The target is DNA-directed RNA polymerase subunit Rpo11 from a Thermoplasmatota archaeon.

Target sequence: MESNVLTNTSKQLELEVIDEDETLLNPLIQVLLTYDDVDYASVITKHPSAPSRILYLRLISGAKAKPTDLLKKAVKQVKKETETFKKELEKAFK

Starting nanobody, numbered sequentially along the chain: QVQLVESGGGLVQAGGSLRLSCAASGITSDIKIMAWYRQDPGKQRALVARIISNGRTVYDDSVKGRFTISRDNAKNTVHLQMNSLKPEDTAVYYCNAVLKGSTNWYWGQGTQVTVSS

Predicted complex (target, then binder):
């Protein structure tokens, strides 16, 4: 897993992510879109032959948070939700 | 297949009102997010309003107090009540939906709103 910051401004973040984390990016997008400061969030494929994806995050013009802080919050939220699911599976498989 | 169909756009004088509607069909799971975006020529689509399945809403600052988003979960329909319209509200408005647990984004074909001075 590798990632590169392509853009990081007060209102916009573009993060290039190498193929292995594609399935994580989509849940992050769905969480990000529930936040008040988020204008748009998506996963973009620049090159059909390349294994990379771009996480794109844009904040509304009046946003008070930084894009990177919202992404960190979303990662924590997805991690918590996954751990909750793991615990419920462990109960169900007894 | 999921389809989004917008209606209610048109021409109105400044200070007037319009109500946009968007109906989703072909839905295979609950819709988590419904939203309205606008697009000006040569620009990216920008959020106007979003409503989440738990009832929370998000508005762009330029429309707060003038626009109200609402959804009818039983009919899978989202509405945008646009009051006190201004010429700068002129744009193509797109309905957007994101299904719960889905990676797919669904967009309507867009409806033109034109506000004359």
């Amino acid at each position: 897993m590798e990632s590169n910051v392509l853009t990081n401004t007060s209102k916009q973040l573009e993060l290039e992510v190498i193929d292995e984390d594609e399935t994580l990016l989509n849940p992050l997008i769905q969480v990000l879109l529930t936040y008040d400061d988020v204008d748009y969030a998506s996963v973009i494929t620049k090159h059909p032959s390349a294994p990379s994806r771009i996480l794109y995050l844009r904040l509304i013009s009046g946003a008070k948070a930084k894009p990177t802080d919202l992404l960190k919050k979303a990662v924590k939220q997805v991690k918590k939700e996954t751990e909750t699911f793991k615990k419920e599976l462990e109960k169900a498989f007894k | 297949q999921v389809q989004l169909v917008e209606s209610g756009g048109g021409l109105v004088q400044a200070g007037g009102s319009l109500r946009l509607s968007c109906a989703a069909s072909g839905i295979t799971s609950d819709i988590k997010i419904m939203a309205w975006y606008r697009q000006d020529p040569g620009k990216q689509r920008a959020l106007v309003a979003r409503i989440i399945s738990n009832g929370r809403t998000v508005y762009d600052d330029s429309v707060k107090g003038r626009f109200t988003i609402s959804r009818d979960n039983a009919k899978n329909t989202v509405h945008l009540q646009m009051n006190s319209l201004k010429p700068e509200d002129t744009a193509v408005y797109y309905c957007n939906a994101v299904l719960k647990g889905s990676t797919n984004w669904y967009w309507g074909q867009g409806t033109q709103v034109t506000v004359s001075s």

Every structure and effect described here is a computational prediction, and no binding has been measured.

## Trial 1: I52R

I52R is worth a look, because it is predicted to impair binding. In the nanobody's CDR2, I52 rests against T34 on a target helix. With arginine there, the model cannot place the binder reliably. A long, charged side chain is plausibly a poor replacement for a compact hydrophobic one at this contact. The starting design remains the incumbent.

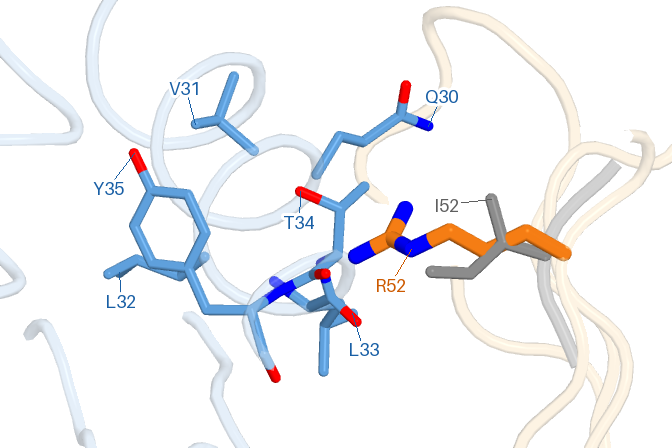
I52R laid onto the incumbent's pose near target L33, T34 and Y35, with the old side chain gray, the new one orange and target residues blue. The close-ups each come from a single predicted structure, whose polar contacts are dashed; only those that persist from model to model count as bonds in the text.

## Trial 2: K32F

The K32F variant's engagement with the target likely intensifies, according to the model. K32, in CDR1, only grazes Q30 and T34 of the target helix, whereas phenylalanine settles against Q30. A flat, rigid ring probably covers the glutamine better than a mobile lysine does. This variant becomes the incumbent.

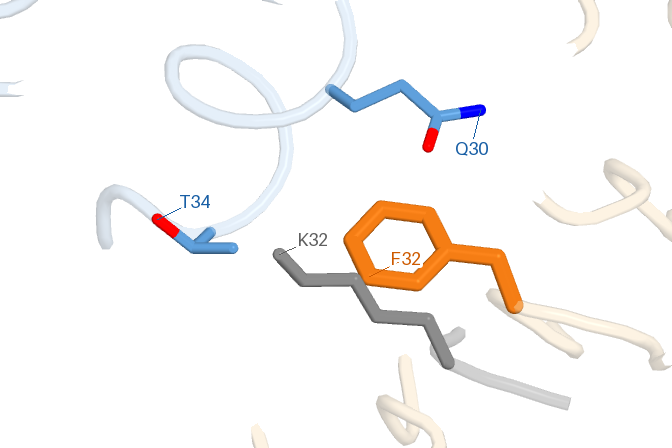
K32F beside target Q30 and T34.

## Trial 3: R56S, S102Q and W105V

Together, R56S, S102Q and W105V mark a large predicted regression from the incumbent. In CDR2, R56 forms a salt bridge with target D36 and a hydrogen bond to the T34 backbone. In CDR3, the S102 backbone bonds to target Q30, while W105 lies across L33, Y40, A41 and S42 and bonds to the A41 backbone.

The variant has no dependable pose and is dropped. Serine lacks arginine's charge and reach, and valine lacks tryptophan's ring and donor, but the loss cannot be assigned to any one substitution.

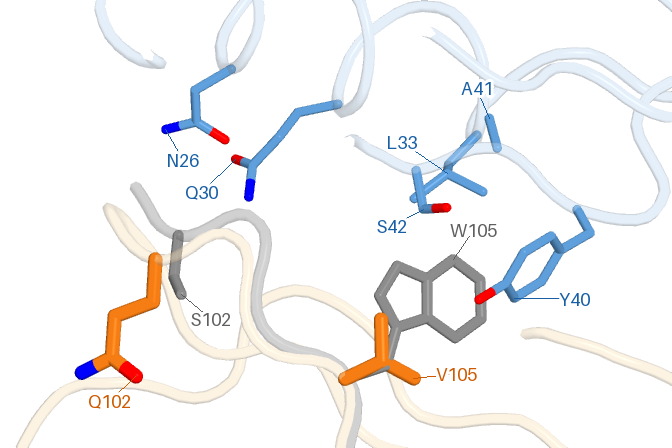
W105V and S102Q laid onto the incumbent's pose, near target Q30, L33, Y40 and A41.

## Trial 4: T103G

T103G merits attention, because it is expected to weaken binding. T103, in CDR3, touches both N26 on the target helix and V43 on a target strand. Glycine has no side chain to span them and may also loosen the loop, either of which could explain why the binder's placement becomes uncertain. Threonine stays.

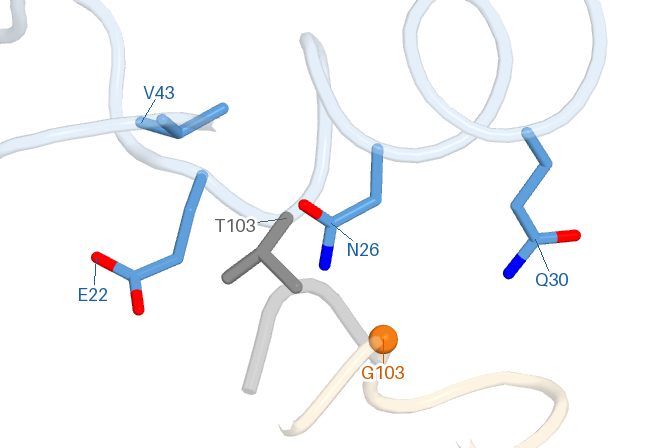
T103G near target E22, N26, Q30 and V43.

## Trial 5: F32I

With F32I, modelled engagement with the target likely fades. The CDR1 ring that lies against target Q30 gives way to a shorter, branched side chain, and no reliable pose emerges. Since isoleucine is also hydrophobic, the result suggests that shape or reach matters here. The incumbent keeps F32.

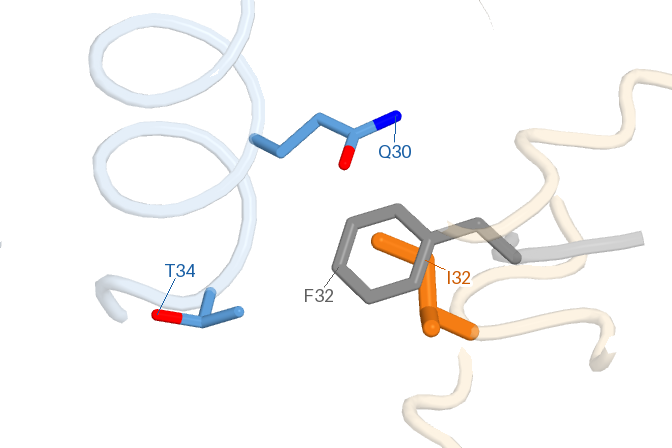
F32I beside target Q30 and T34.

## Trial 6: F32M

Set against the incumbent, F32M is a predicted step back. Methionine has the length that isoleucine lacks, yet it too leaves the complex poorly defined. Taken with lysine and isoleucine, it suggests that target Q30 is better served by a broad aromatic face than by a flexible or branched chain. F32 is retained.

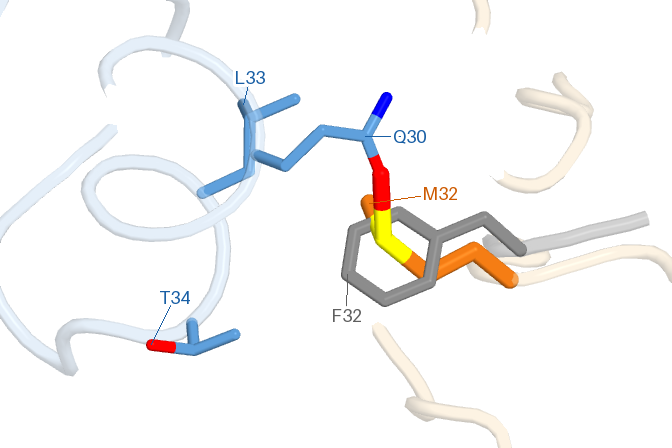
F32M near target Q30, L33 and T34.

## Trial 7: S102T

S102T is instructive, because it leaves predicted binding essentially unmoved. This CDR3 residue bonds to target Q30 through its backbone, and threonine preserves that bond. A main-chain contact can tolerate a small side-chain change as long as the loop holds its shape. The incumbent keeps serine.

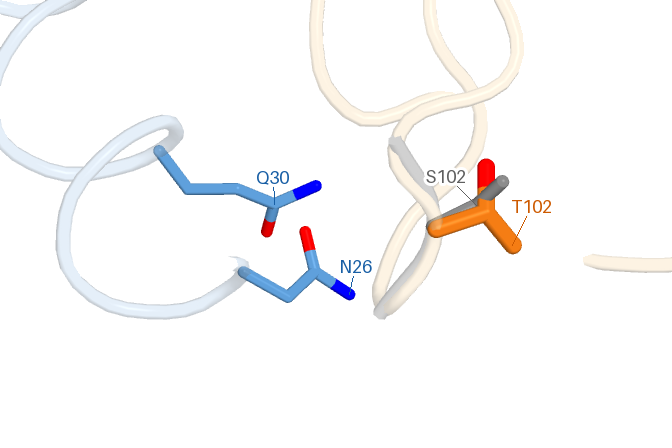
S102T beside target N26 and Q30.

## Trial 8: R56H

The R56H variant's hold on the target likely slackens in the prediction. The binder's arginine reaches both the T34 backbone and the carboxylate of D36, in the target loop that follows the helix. Histidine is shorter and mostly uncharged at neutral pH, so it probably cannot maintain the salt bridge. Its pose is uncertain, and R56 stays.

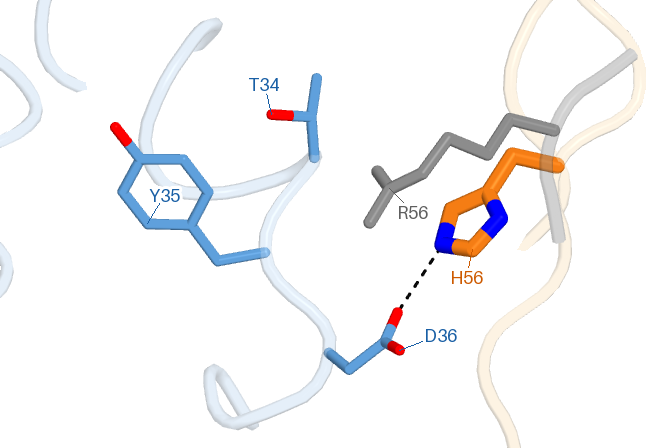
R56H near target T34, Y35 and D36.

## Trial 9: V58Y

For V58Y, the computed result is a regression from the incumbent. The binder's V58, in CDR2, sits against target D36, the same residue that R56 pairs with. With tyrosine, the model finds no convincing arrangement. The large ring may crowd the target loop or disturb that salt bridge, and the substitution is set aside.

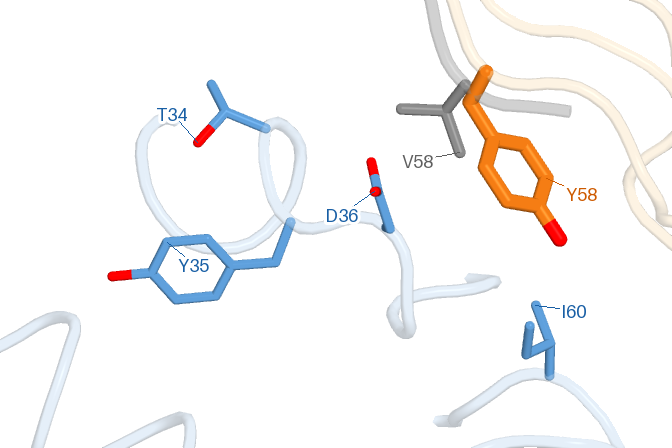
V58Y near target T34, Y35, D36 and I60.

## Trial 10: G101A, T103I and W105Y

The combination of G101A, T103I and W105Y is worth examining, because it makes little difference to predicted binding. Within CDR3, the backbone bonds from G101 to target N26 and Q30 disappear, as do those from L99 and S102 to Q30. I103 gives up target V43 and lies along N26, I29 and Q30. Y105 keeps target Y40, S42 and the bond to the A41 backbone, but leaves L33.

New packing along the helix may offset the lost hydrogen bonds, although the individual effects cannot be separated. The incumbent stands.

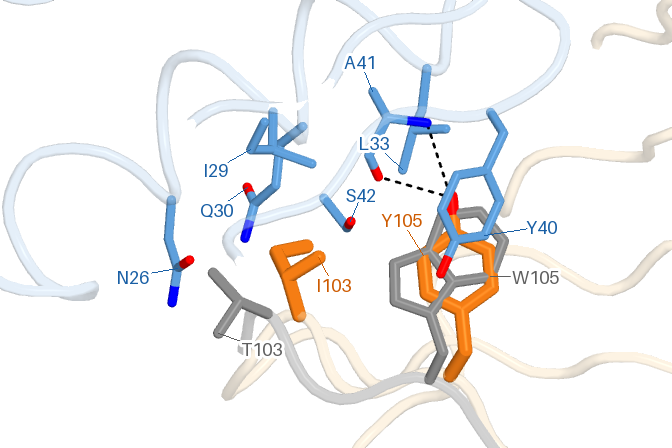
W105Y and T103I among target N26, I29, Q30, L33, Y40, A41 and S42.

## Trial 11: I33T, R56K and V58I

With I33T, R56K and V58I, predicted engagement with the target likely strengthens. In CDR1, threonine gives up the contact that the binder's I33 makes with target L33. In CDR2, K56 preserves both the D36 salt bridge and the bond to the T34 backbone, and I58 still leans on D36. Elsewhere, the binder's T103 gains a hydrogen bond to target E22.

Lysine retains a positive charge on a long arm, and isoleucine is a far gentler enlargement of valine than tyrosine. That may explain why they are tolerated, but the contacts do not reveal which substitution brings the gain. All three pass into the new incumbent.

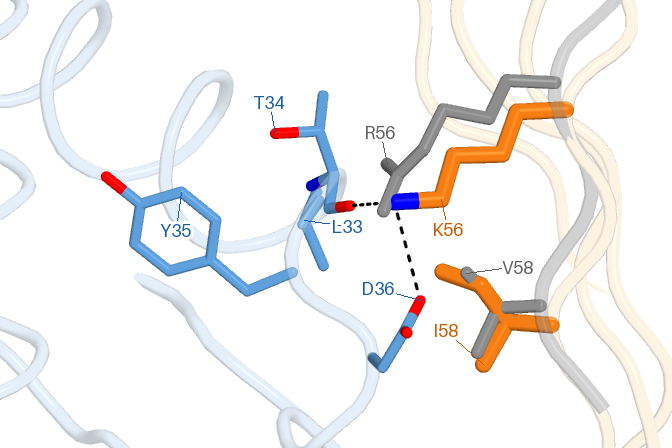
R56K and V58I near target L33, T34, Y35 and D36.

## Trial 12: F32L, I52M and K56R

Compared with the incumbent, F32L, I52M and K56R amount to a steep predicted decline. The substitutions alter the binder's contacts with target Q30, T34 and D36, and the variant cannot be placed with any assurance. Arginine at 56 forms the salt bridge in earlier designs, so suspicion falls more on the missing ring at 32 or the flexible methionine at 52. Neither is tested alone, and none of the three is kept.

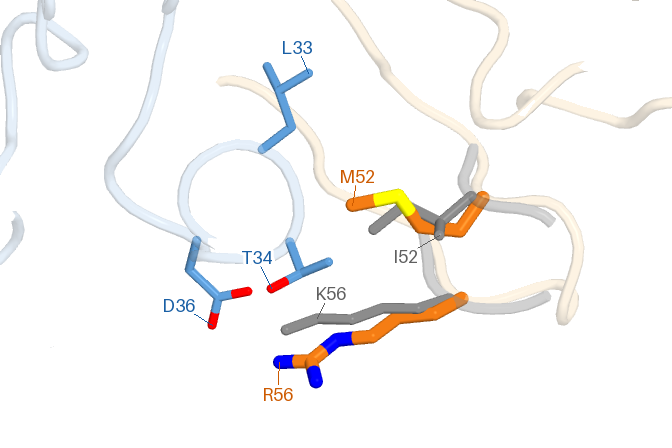
K56R and I52M laid onto the incumbent's pose, near target L33, T34 and D36.

## Trial 13: W105H

W105H deserves a look, because it is predicted to improve binding greatly. In CDR3, histidine keeps tryptophan's contacts with target L33 and Y40 and its bond to the A41 backbone, while shedding the packing against A41 and S42. The binder's R50 now lies against target L33 and bonds to its backbone, and T103 picks up I29. The hydrogen bonds from binder Q44 to target R58 and from T103 to target E22 are lost.

A smaller ring that still donates a hydrogen bond may let the nanobody seat more closely on the helix. This variant becomes the incumbent.

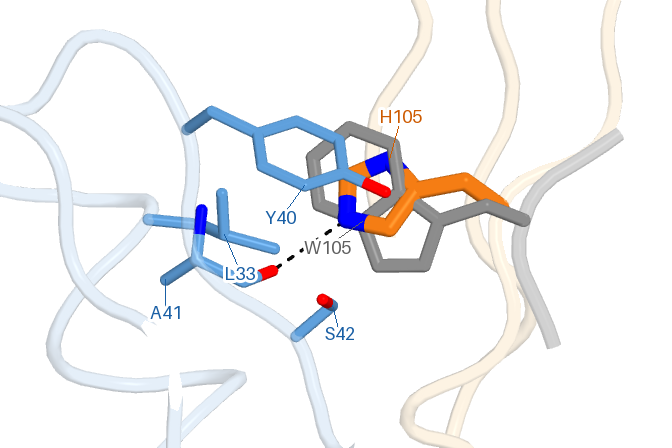
W105H among target L33, Y40, A41 and S42.

## Trial 14: K100S

The K100S variant's modelled engagement with the target likely remains steady. Lysine at this CDR3 position only brushes target Q30, and serine does the same. Neither length nor charge appears to matter much for so peripheral a side chain. The incumbent keeps K100.

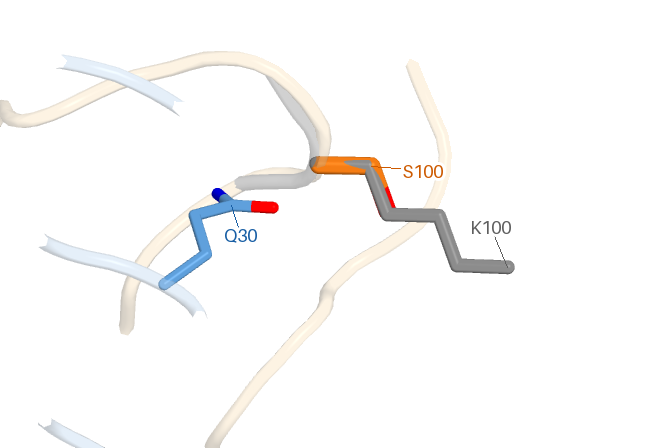
K100S beside target Q30.

## Trial 15: R50E

Relative to the incumbent, R50E is a severe predicted setback. R50, in CDR2, lies against target L33 and hydrogen-bonds to the backbone of L33, V38 and D39. Arginine is well suited to gathering carbonyl oxygens in this way. Glutamate cannot donate to them and brings negative charge toward an acidic stretch of the target, which probably explains why no credible pose remains. R50 stays.

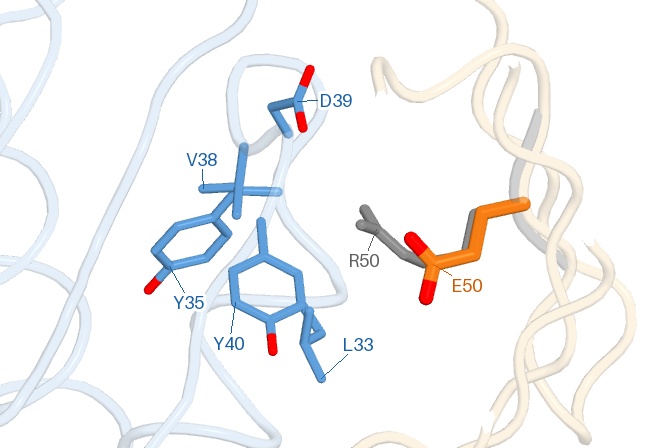
R50E laid onto the incumbent's pose, near target L33, V38 and D39.

## Trial 16: H105F

H105F repays attention, because it is expected to impair binding. Phenylalanine in this CDR3 position covers target L33, Y40, A41 and S42, a wider patch than histidine does, but its ring cannot hydrogen-bond to the A41 backbone. That bond seems to be worth more than the added packing. Since tryptophan makes the bond and also trails histidine, compact size probably counts as well. H105 is retained.

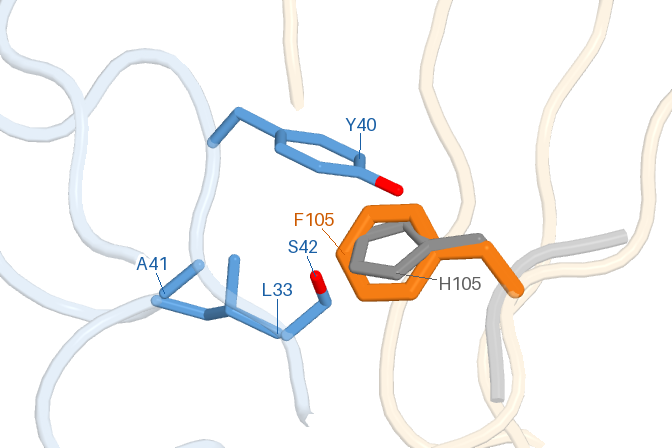
H105F among target L33, Y40, A41 and S42.

## Trial 17: K56D

With K56D, predicted engagement with the target likely falls sharply. The CDR2 lysine pairs with target D36 and donates a hydrogen bond to the T34 backbone. Aspartate can do neither and would be expected to repel D36, and the model no longer settles on a pose. The incumbent keeps K56.

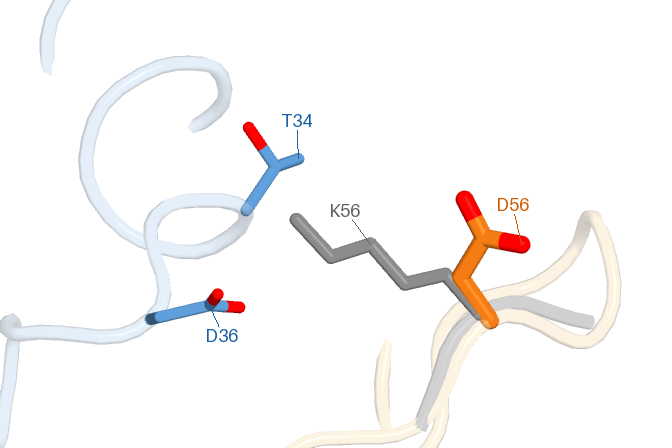
K56D laid onto the incumbent's pose, near target T34 and D36.

## What the target asks of a binder

The best design overall is the incumbent from trial 13, carrying K32F, I33T, R56K, V58I and W105H. It is predicted to bind far better than the starting nanobody, though its modelled interface is only moderately certain.

Final sequence: QVQLVESGGGLVQAGGSLRLSCAASGITSDIFTMAWYRQDPGKQRALVARIISNGKTIYDDSVKGRFTISRDNAKNTVHLQMNSLKPEDTAVYYCNAVLKGSTNHYWGQGTQVTVSS

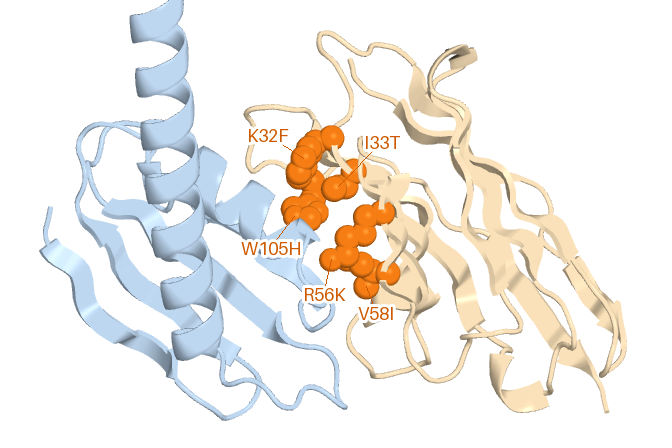
The final complex, with the target pale blue, the binder pale orange and the side chains that differ from the start as orange spheres.

Along the target helix, the predictions favor an aromatic ring at binder position 32, against Q30 and T34, and isoleucine over arginine at 52, against T34. The CDR3 backbone at 99, 101 and 102 bonds to Q30, and the conservative S102T and peripheral K100S change little. Position 103 appears to need a side chain that reaches N26 and its neighbors. Between target L33 and Y40, position 105 does best with histidine, a compact ring that can bond to the A41 backbone.

Around the target's acidic loop, the predictions favor long, positively charged donors: arginine at binder position 50 for the backbone of L33, V38 and D39, and lysine or arginine at 56 for T34 and D36. Valine or isoleucine fits at 58. The nanobody framework completes the interface, with Y37 and L47 at target D39, Q44 and R45 at target R58, and W107 at target Y40, although no trial varies these residues.

The changes to avoid, on these predictions, are acidic residues at 50 or 56, histidine at 56, a bulky ring at 58, a non-aromatic side chain at 32, glycine at 103 and a ring without a hydrogen-bond donor at 105.